# Side-chain choices in a minibinder against CheW

The target is the chemotaxis protein CheW from Halobacteria, possibly a single domain of it. The binding site combines a hydrophobic patch, lying largely on strands, with a border rich in acidic residues. Every structure and binding outcome described here is computed rather than measured.

Target sequence: MSQATPTDTVEATGQVLEFELGPETYCVDIDYVTEIVDVGELTGLPNAPDYVRGVMDLRGRTTAIVDPKSIFDIDGTDADGQRIIVFDPEIIGDRKAAGWLVDEVRQVVKLDSDTIEAAPDGGREAVRGVINHEDDDRGFVIWVDPQAVHR

Starting minibinder, 93 residues: NFNQRSKRRLMRDQEKVFAQFSGLPEEFKRQVRELFEQFAEEMLNVPPDTPFIQKLLIAMKYVQKVKALGKKLGVKPKGLFDKLFRAMFKAIQ

Structure prediction before any mutation:
Amino acid sequence: MSQATPTDTVEATGQVLEFELGPETYCVDIDYVTEIVDVGELTGLPNAPDYVRGVMDLRGRTTAIVDPKSIFDIDGTDADGQRIIVFDPEIIGDRKAAGWLVDEVRQVVKLDSDTIEAAPDGGREAVRGVINHEDDDRGFVIWVDPQAVHR
Amino acid sequence: NFNQRSKRRLMRDQEKVFAQFSGLPEEFKRQVRELFEQFAEEMLNVPPDTPFIQKLLIAMKYVQKVKALGKKLGVKPKGLFDKLFRAMFKAIQ
Repeated sequence: MSQATPTDTVEATGQVLEFELGPETYCVDIDYVTEIVDVGELTGLPNAPDYVRGVMDLRGRTTAIVDPKSIFDIDGTDADGQRIIVFDPEIIGDRKAAGWLVDEVRQVVKLDSDTIEAAPDGGREAVRGVINHEDDDRGFVIWVDPQAVHR
Repeated sequence: NFNQRSKRRLMRDQEKVFAQFSGLPEEFKRQVRELFEQFAEEMLNVPPDTPFIQKLLIAMKYVQKVKALGKKLGVKPKGLFDKLFRAMFKAIQ
């Protein structure tokens, strides 16, 4: 199988944060993440796109809470115990403070280049690749790029 | 778009994977073929403008079913499930 050559300048740091959206596990580079918090009370934004669930104040910083299930068009299942992955505003484009509403946060793992399947070229796809933990019951992990999502 | 020619190629690729491994139980092969047929049928119904991640989620669903089947039937040859996944991954690109 030929592998796609990465076309952007986003640097892989070797570690990713794994999280769940519905039945699937996803990950993002840990370097994008500043903190993980429990979801609190959200203030709605009536004219925002559907994928924006609202805003939340995190220690004096108004933070937009984005629902990646809506962005990725994942069938909505109500999930208990929702968490927020908060991204570094200096890395995530022109959006100042943003977080993703996820079903659960799992762990930080080191990427093994032998386990990574390439994503298609395009530069606009949110998927960086798929991580296959063949010798592990964790299964497949979808590696996504929050910069591509938030452009 | 995934079409009938794509399905024929997928099924051919899947059989080539079986040919690389000796001793696979016939019941395992039968059920994997059925799962690949179901994957192909689902892909035939994918609208033309469907984002790649949605097609990937379909493939992931069926690969996980194939891995679960292998566990249930005690089938664990090294590299088998990677190659089956790659056949599906190729089909969605």

The patch includes target F72, V127, V130, F140 and I142, and the border includes target E24, D73, E117, E125 and E134. The binder faces them with helices 3 and 4. Each mutant changes the working design, meaning the best binder so far, and is compared with it.

## Helix 3 at the hydrophobic patch

F52L replaces a helix 3 phenylalanine that rests against target loop residues P120 and E125. The prediction is a regression from the working design, so F52 stays. The mutant cannot be placed reliably on the target. A flat ring may suit the proline surface better than a branched chain does.

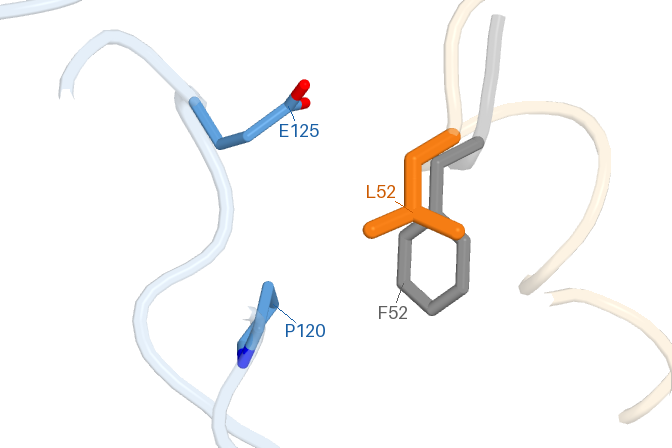
Binder change F52L, with the old side chain in gray, the new one in orange, and target P120 and E125 in blue. Each close-up shows one of several predicted models, with close polar atoms joined by dashes; the text counts only contacts that most of the models share.

F52N exchanges the same ring, beside target P120 and E125, for a small amide. This variant is a weaker predicted binder and is set aside. Its placement is also uncertain. Since neither leucine nor asparagine substitutes, the ring's size and shape probably matter beyond simple hydrophobicity.

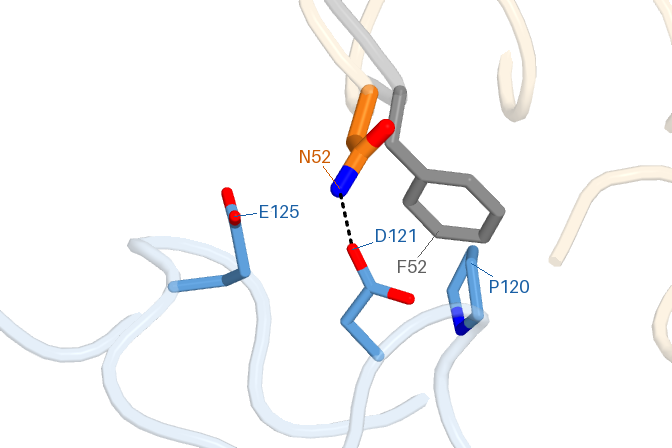
Binder change F52N beside target P120, D121 and E125.

L56F enlarges a leucine lying on target strand residues V130 and I142. The computed call is worse, and L56 remains. No dependable binding arrangement emerges, so crowding by the ring is only a possible explanation.

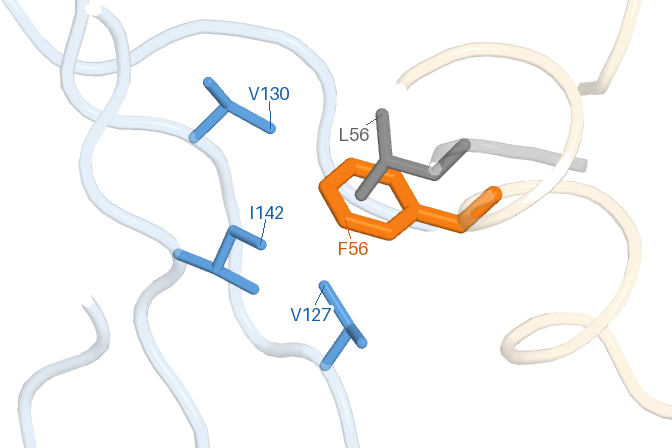
Binder change L56F beside target V127, V130 and I142.

## Helix 4 along the acidic border

R86K alters an arginine that lies against target E117 and forms a salt bridge with it. In the working design, the change seems unfavorable to predicted binding and is dropped. The complex is too uncertain to assign contacts. Lysine preserves the charge, which suggests a role for arginine's reach or its broad hydrogen-bonding group.

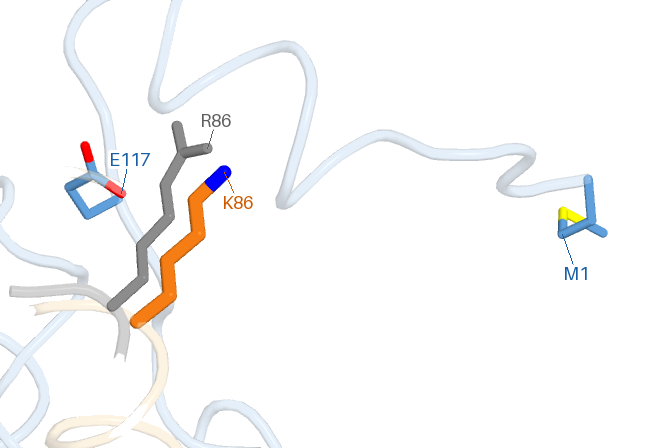
Binder change R86K with target M1 and E117.

D82K reverses the charge of an aspartate that hydrogen-bonds to target N132 and touches the likewise negative target E134. The result is a predicted improvement, and K82 enters the working design. The lysine hydrogen-bonds to the backbone of target D114. Either this bond or relief of charge repulsion could account for the gain.

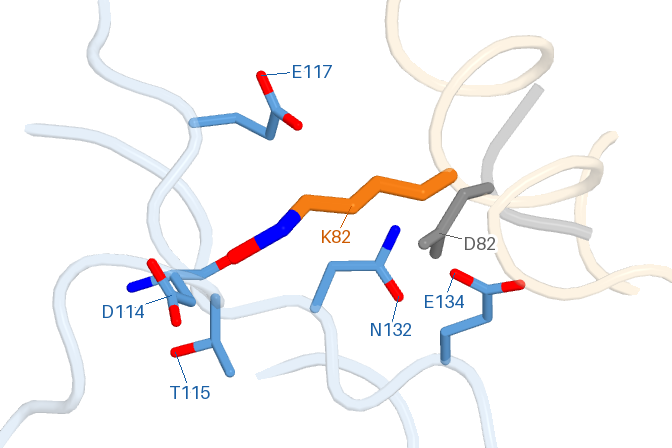
Binder change D82K among target D114, N132 and E134.

K82S trades that lysine, with its bond to the target D114 backbone, for a short neutral residue. The variant is modelled as an about equally effective binder, so K82 is retained. Serine hydrogen-bonds to target N132 and touches target E134, as aspartate did. Elsewhere, binder F52 gains target A119 and binder L57 loses target E24. With lysine and serine performing alike, removing the negative charge is the likelier source of the earlier gain.

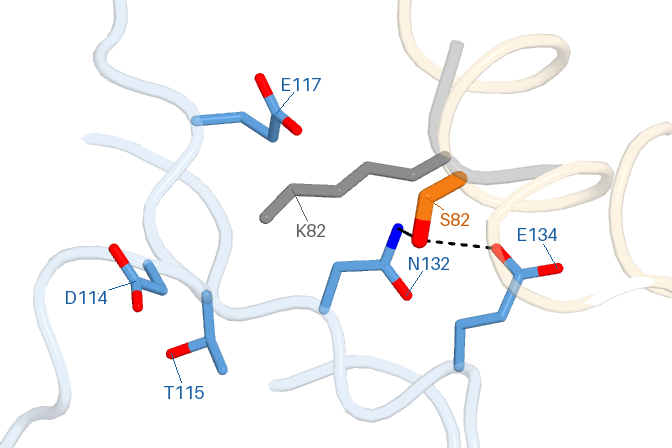
Binder change K82S among target D114, N132 and E134.

F81V shrinks a phenylalanine that only grazes target E134. The prediction comes out worse, leaving F81 in place. Valine makes no consistent contact with the target. Losing so marginal a contact explains little, and the ring may instead support the binder's own fold.

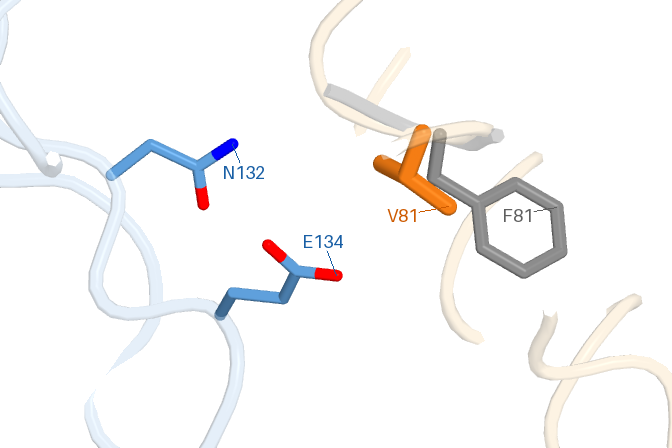
Binder change F81V near target N132 and E134.

## Helix 3 along the acidic border

L57R puts a positive charge in place of a leucine resting on target E24. The change appears favorable to predicted binding and is carried forward. Arginine keeps that contact, adds a salt bridge to target E24, and hydrogen-bonds to target Y26 and the target F72 backbone. Binder Q54 gives up its own bond to that backbone. Arginine probably suits this spot because its long stem packs while its tip satisfies polar groups.

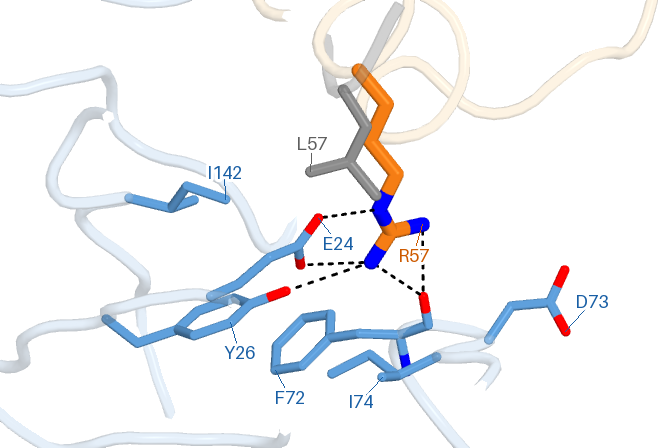
Binder change L57R among target E24, Y26 and F72.

K67F substitutes an aromatic ring for a lysine that now only brushes target N132 and D136. The model shows a large regression, and the change is discarded. The ring barely reaches target E134 and D137. Farther away, binder I53 loses target Y26, while binder R57 loses its hydrogen bonds to target Y26 and F72 and touches target I74. A nonpolar ring is plausibly a poor match for this acidic loop.

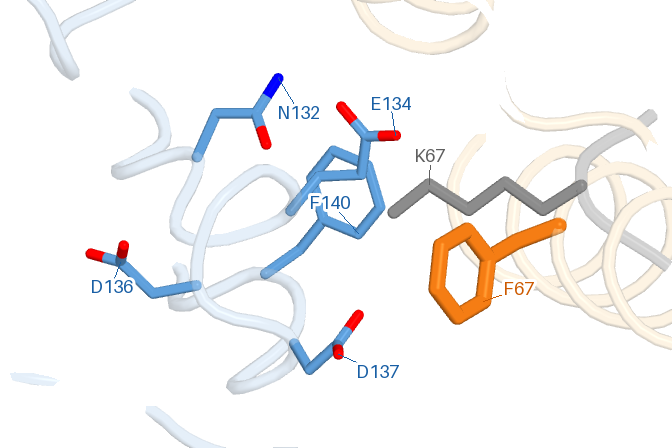
Binder change K67F near target N132, E134, D136 and D137.

K67N gives the same lysine position, close to target N132 and D136, a neutral polar residue. This variant is expected to bind more weakly, so K67 stays. Asparagine just grazes target F140. Binder I53 and R57 change contacts as in K67F, and binder Q54 regains the target F72 backbone. Both replacements remove a positive charge, so attraction to the acidic loop may help position the helix even without close contact.

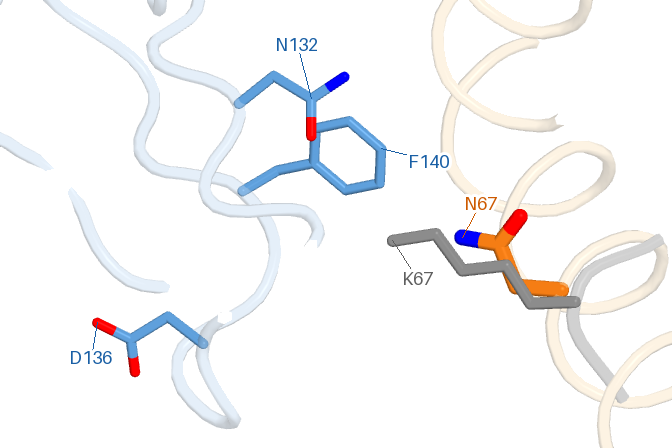
Binder change K67N near target N132, D136 and F140.

## The hydrophobic center and its surroundings

F85L alters a helix 4 ring that spans target E117, V130 and F140. The computed verdict is far worse, and F85 is kept. Of those partners, leucine reaches only target F140, and binder I53 also loses target Y26. The smaller side chain probably leaves too much of the strand surface uncovered.

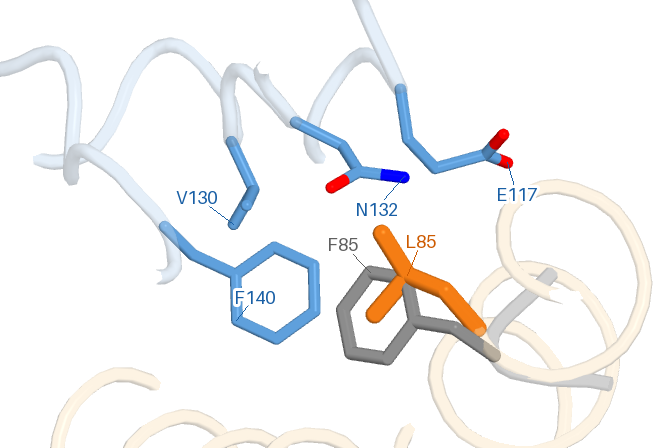
Binder change F85L against target E117, V130 and F140.

F85W enlarges that same ring over target E117, V130 and F140. The change seems inconsequential for predicted binding, so the working design keeps phenylalanine. Tryptophan covers target V130, N132 and F140, while binder F89 loses target A119. Taken with F85L, this suggests that the position needs a broad aromatic face but tolerates some variation in outline.

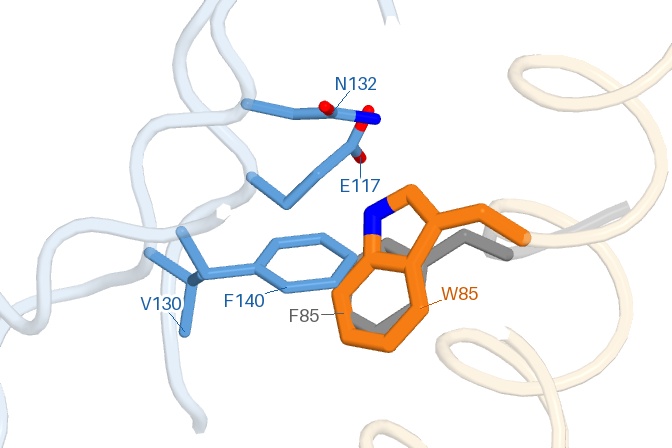
Binder change F85W against target V130, N132 and F140.

I53L moves the branch point of a helix 3 side chain touching target Y26, F72 and V127. It is a computed improvement and joins the working design. Leucine keeps target F72 and V127 and exchanges target Y26 for I142, although binder F89 loses target A119. The two residues are isomers, so the gain likely reflects shape, perhaps helped by leucine's greater preference for helices.

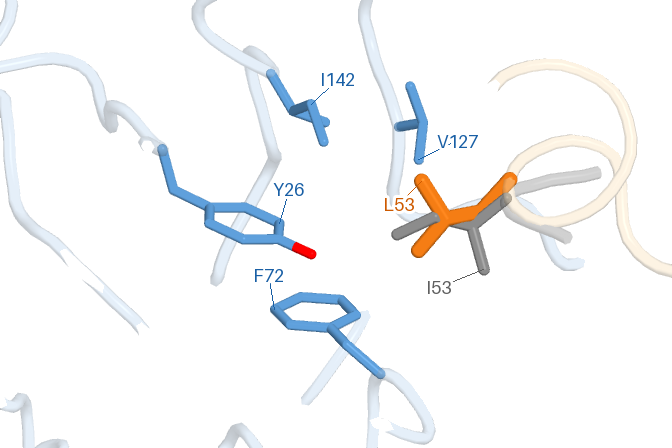
Binder change I53L among target Y26, F72, V127 and I142.

L53F places a ring where that leucine meets target F72, V127 and I142. The variant is a far weaker predicted binder, and L53 stays. Phenylalanine misses target I142, which binder L56 picks up. Binder P51 now touches target D73, and binder Q54 shifts its hydrogen bond to that residue's backbone. On helix 4, binder F85 loses target F140 and binder F89 loses target E117. The extra bulk may disturb how both helices sit.

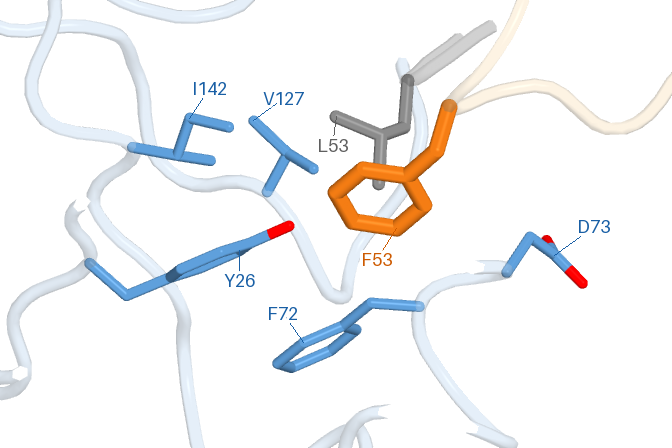
Binder change L53F among target F72, D73, V127 and I142.

L56V shortens the leucine that now rests on target V130. The modelled call is far worse, so the change is rejected. Valine still touches target V130, but binder Q54, Q64 and K82 lose target D73, F140 and D114, respectively. Binder F52 and Q93 gain target A118, and binder F89 gains target F140. Since both larger and smaller residues fare worse, leucine may set the spacing between helix and strand.

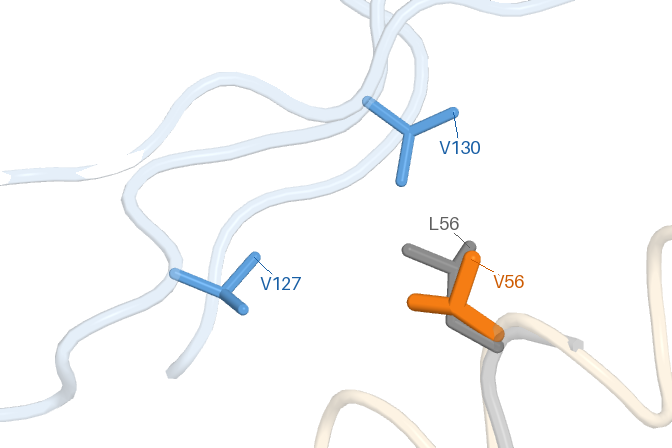
Binder change L56V beside target V127 and V130.

V63S replaces a valine lying against target F140 with a smaller, polar residue. It appears to favor binding in the prediction, and S63 is adopted. Serine still touches target F140, and binder F89 regains target A119. The local contacts do not explain the gain, though removing a branched side chain might let the helices settle more comfortably.

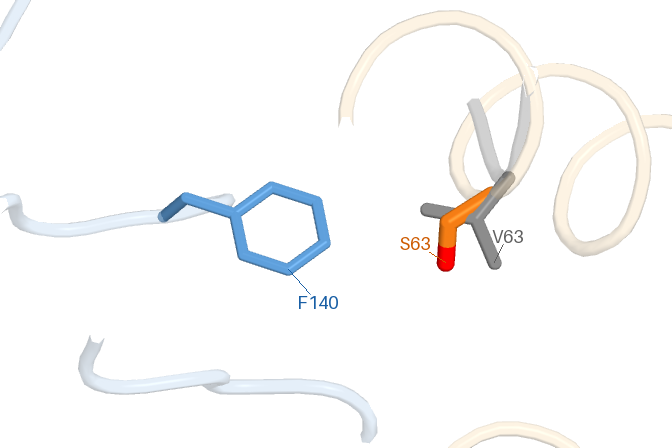
Binder change V63S beside target F140.

M60L alters a methionine that lies across target F140 and I142. The outcome is a predicted step back, and M60 remains. Leucine touches the same residues, while binder F89 loses target V130. Methionine's flexible, unbranched chain may fit this surface in a way that leucine cannot.

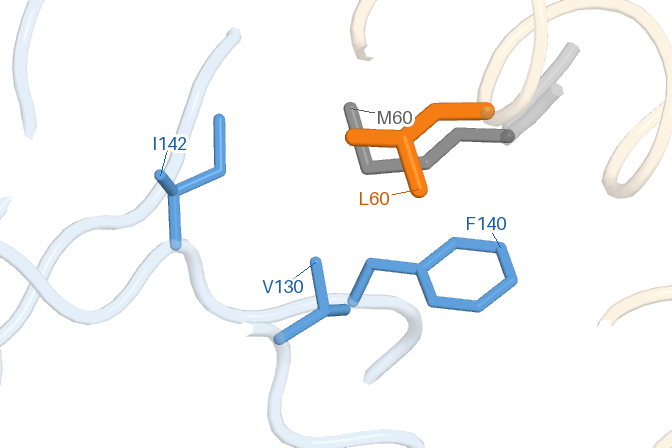
Binder change M60L against target V130, F140 and I142.

K78A trims a binder loop lysine that has no persistent contact with the target. The variant is predicted to bind about equally well, so K78 is left as it is. Alanine makes no lasting contact either, consistent with a position outside the interface.

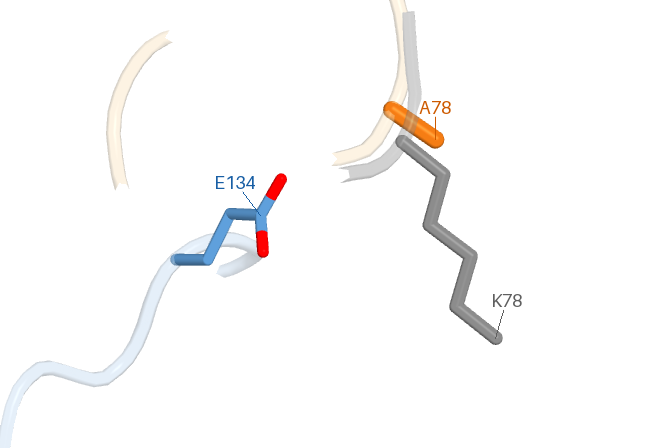
Binder change K78A with target E134.

## The interface as a whole

The best design of the series carries I53L/L57R/V63S/D82K. It ranks far above the starting design in predicted binding, and its interface is modelled with confidence.

Final sequence: NFNQRSKRRLMRDQEKVFAQFSGLPEEFKRQVRELFEQFAEEMLNVPPDTPFLQKLRIAMKYSQKVKALGKKLGVKPKGLFKKLFRAMFKAIQ

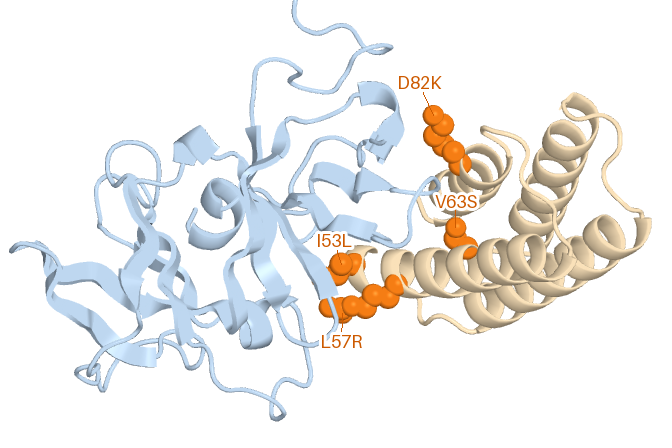
The final complex, with the target in pale blue, the binder in pale orange, and the side chains changed by I53L/L57R/V63S/D82K as orange spheres.

The predictions favor a closely fitted hydrophobic center. On binder helix 3, this means leucines at 53 and 56 and methionine at 60, together covering target F72, V127, V130, F140 and I142, with serine preferred to valine at 63. Aromatic rings are favored at binder 52, which finishes against target A119 and V127, and at binder 85, where phenylalanine or tryptophan covers target V130 and F140. Binder F89 also lies in the interface, although no mutant tests it.

Around that center, the predictions favor side chains that complement the acidic border: binder R57 for target E24, binder R86 for target E117, and binder K67 near the loop carrying target E134. Binder position 82 accepts lysine or serine, and phenylalanine is preferred to valine at 81. The choices to avoid in the binder are a negative charge at 82, a neutral residue at 67, a bulky ring at 53 or 56, a shorter chain at 56, and loss of the ring at 52 or 85.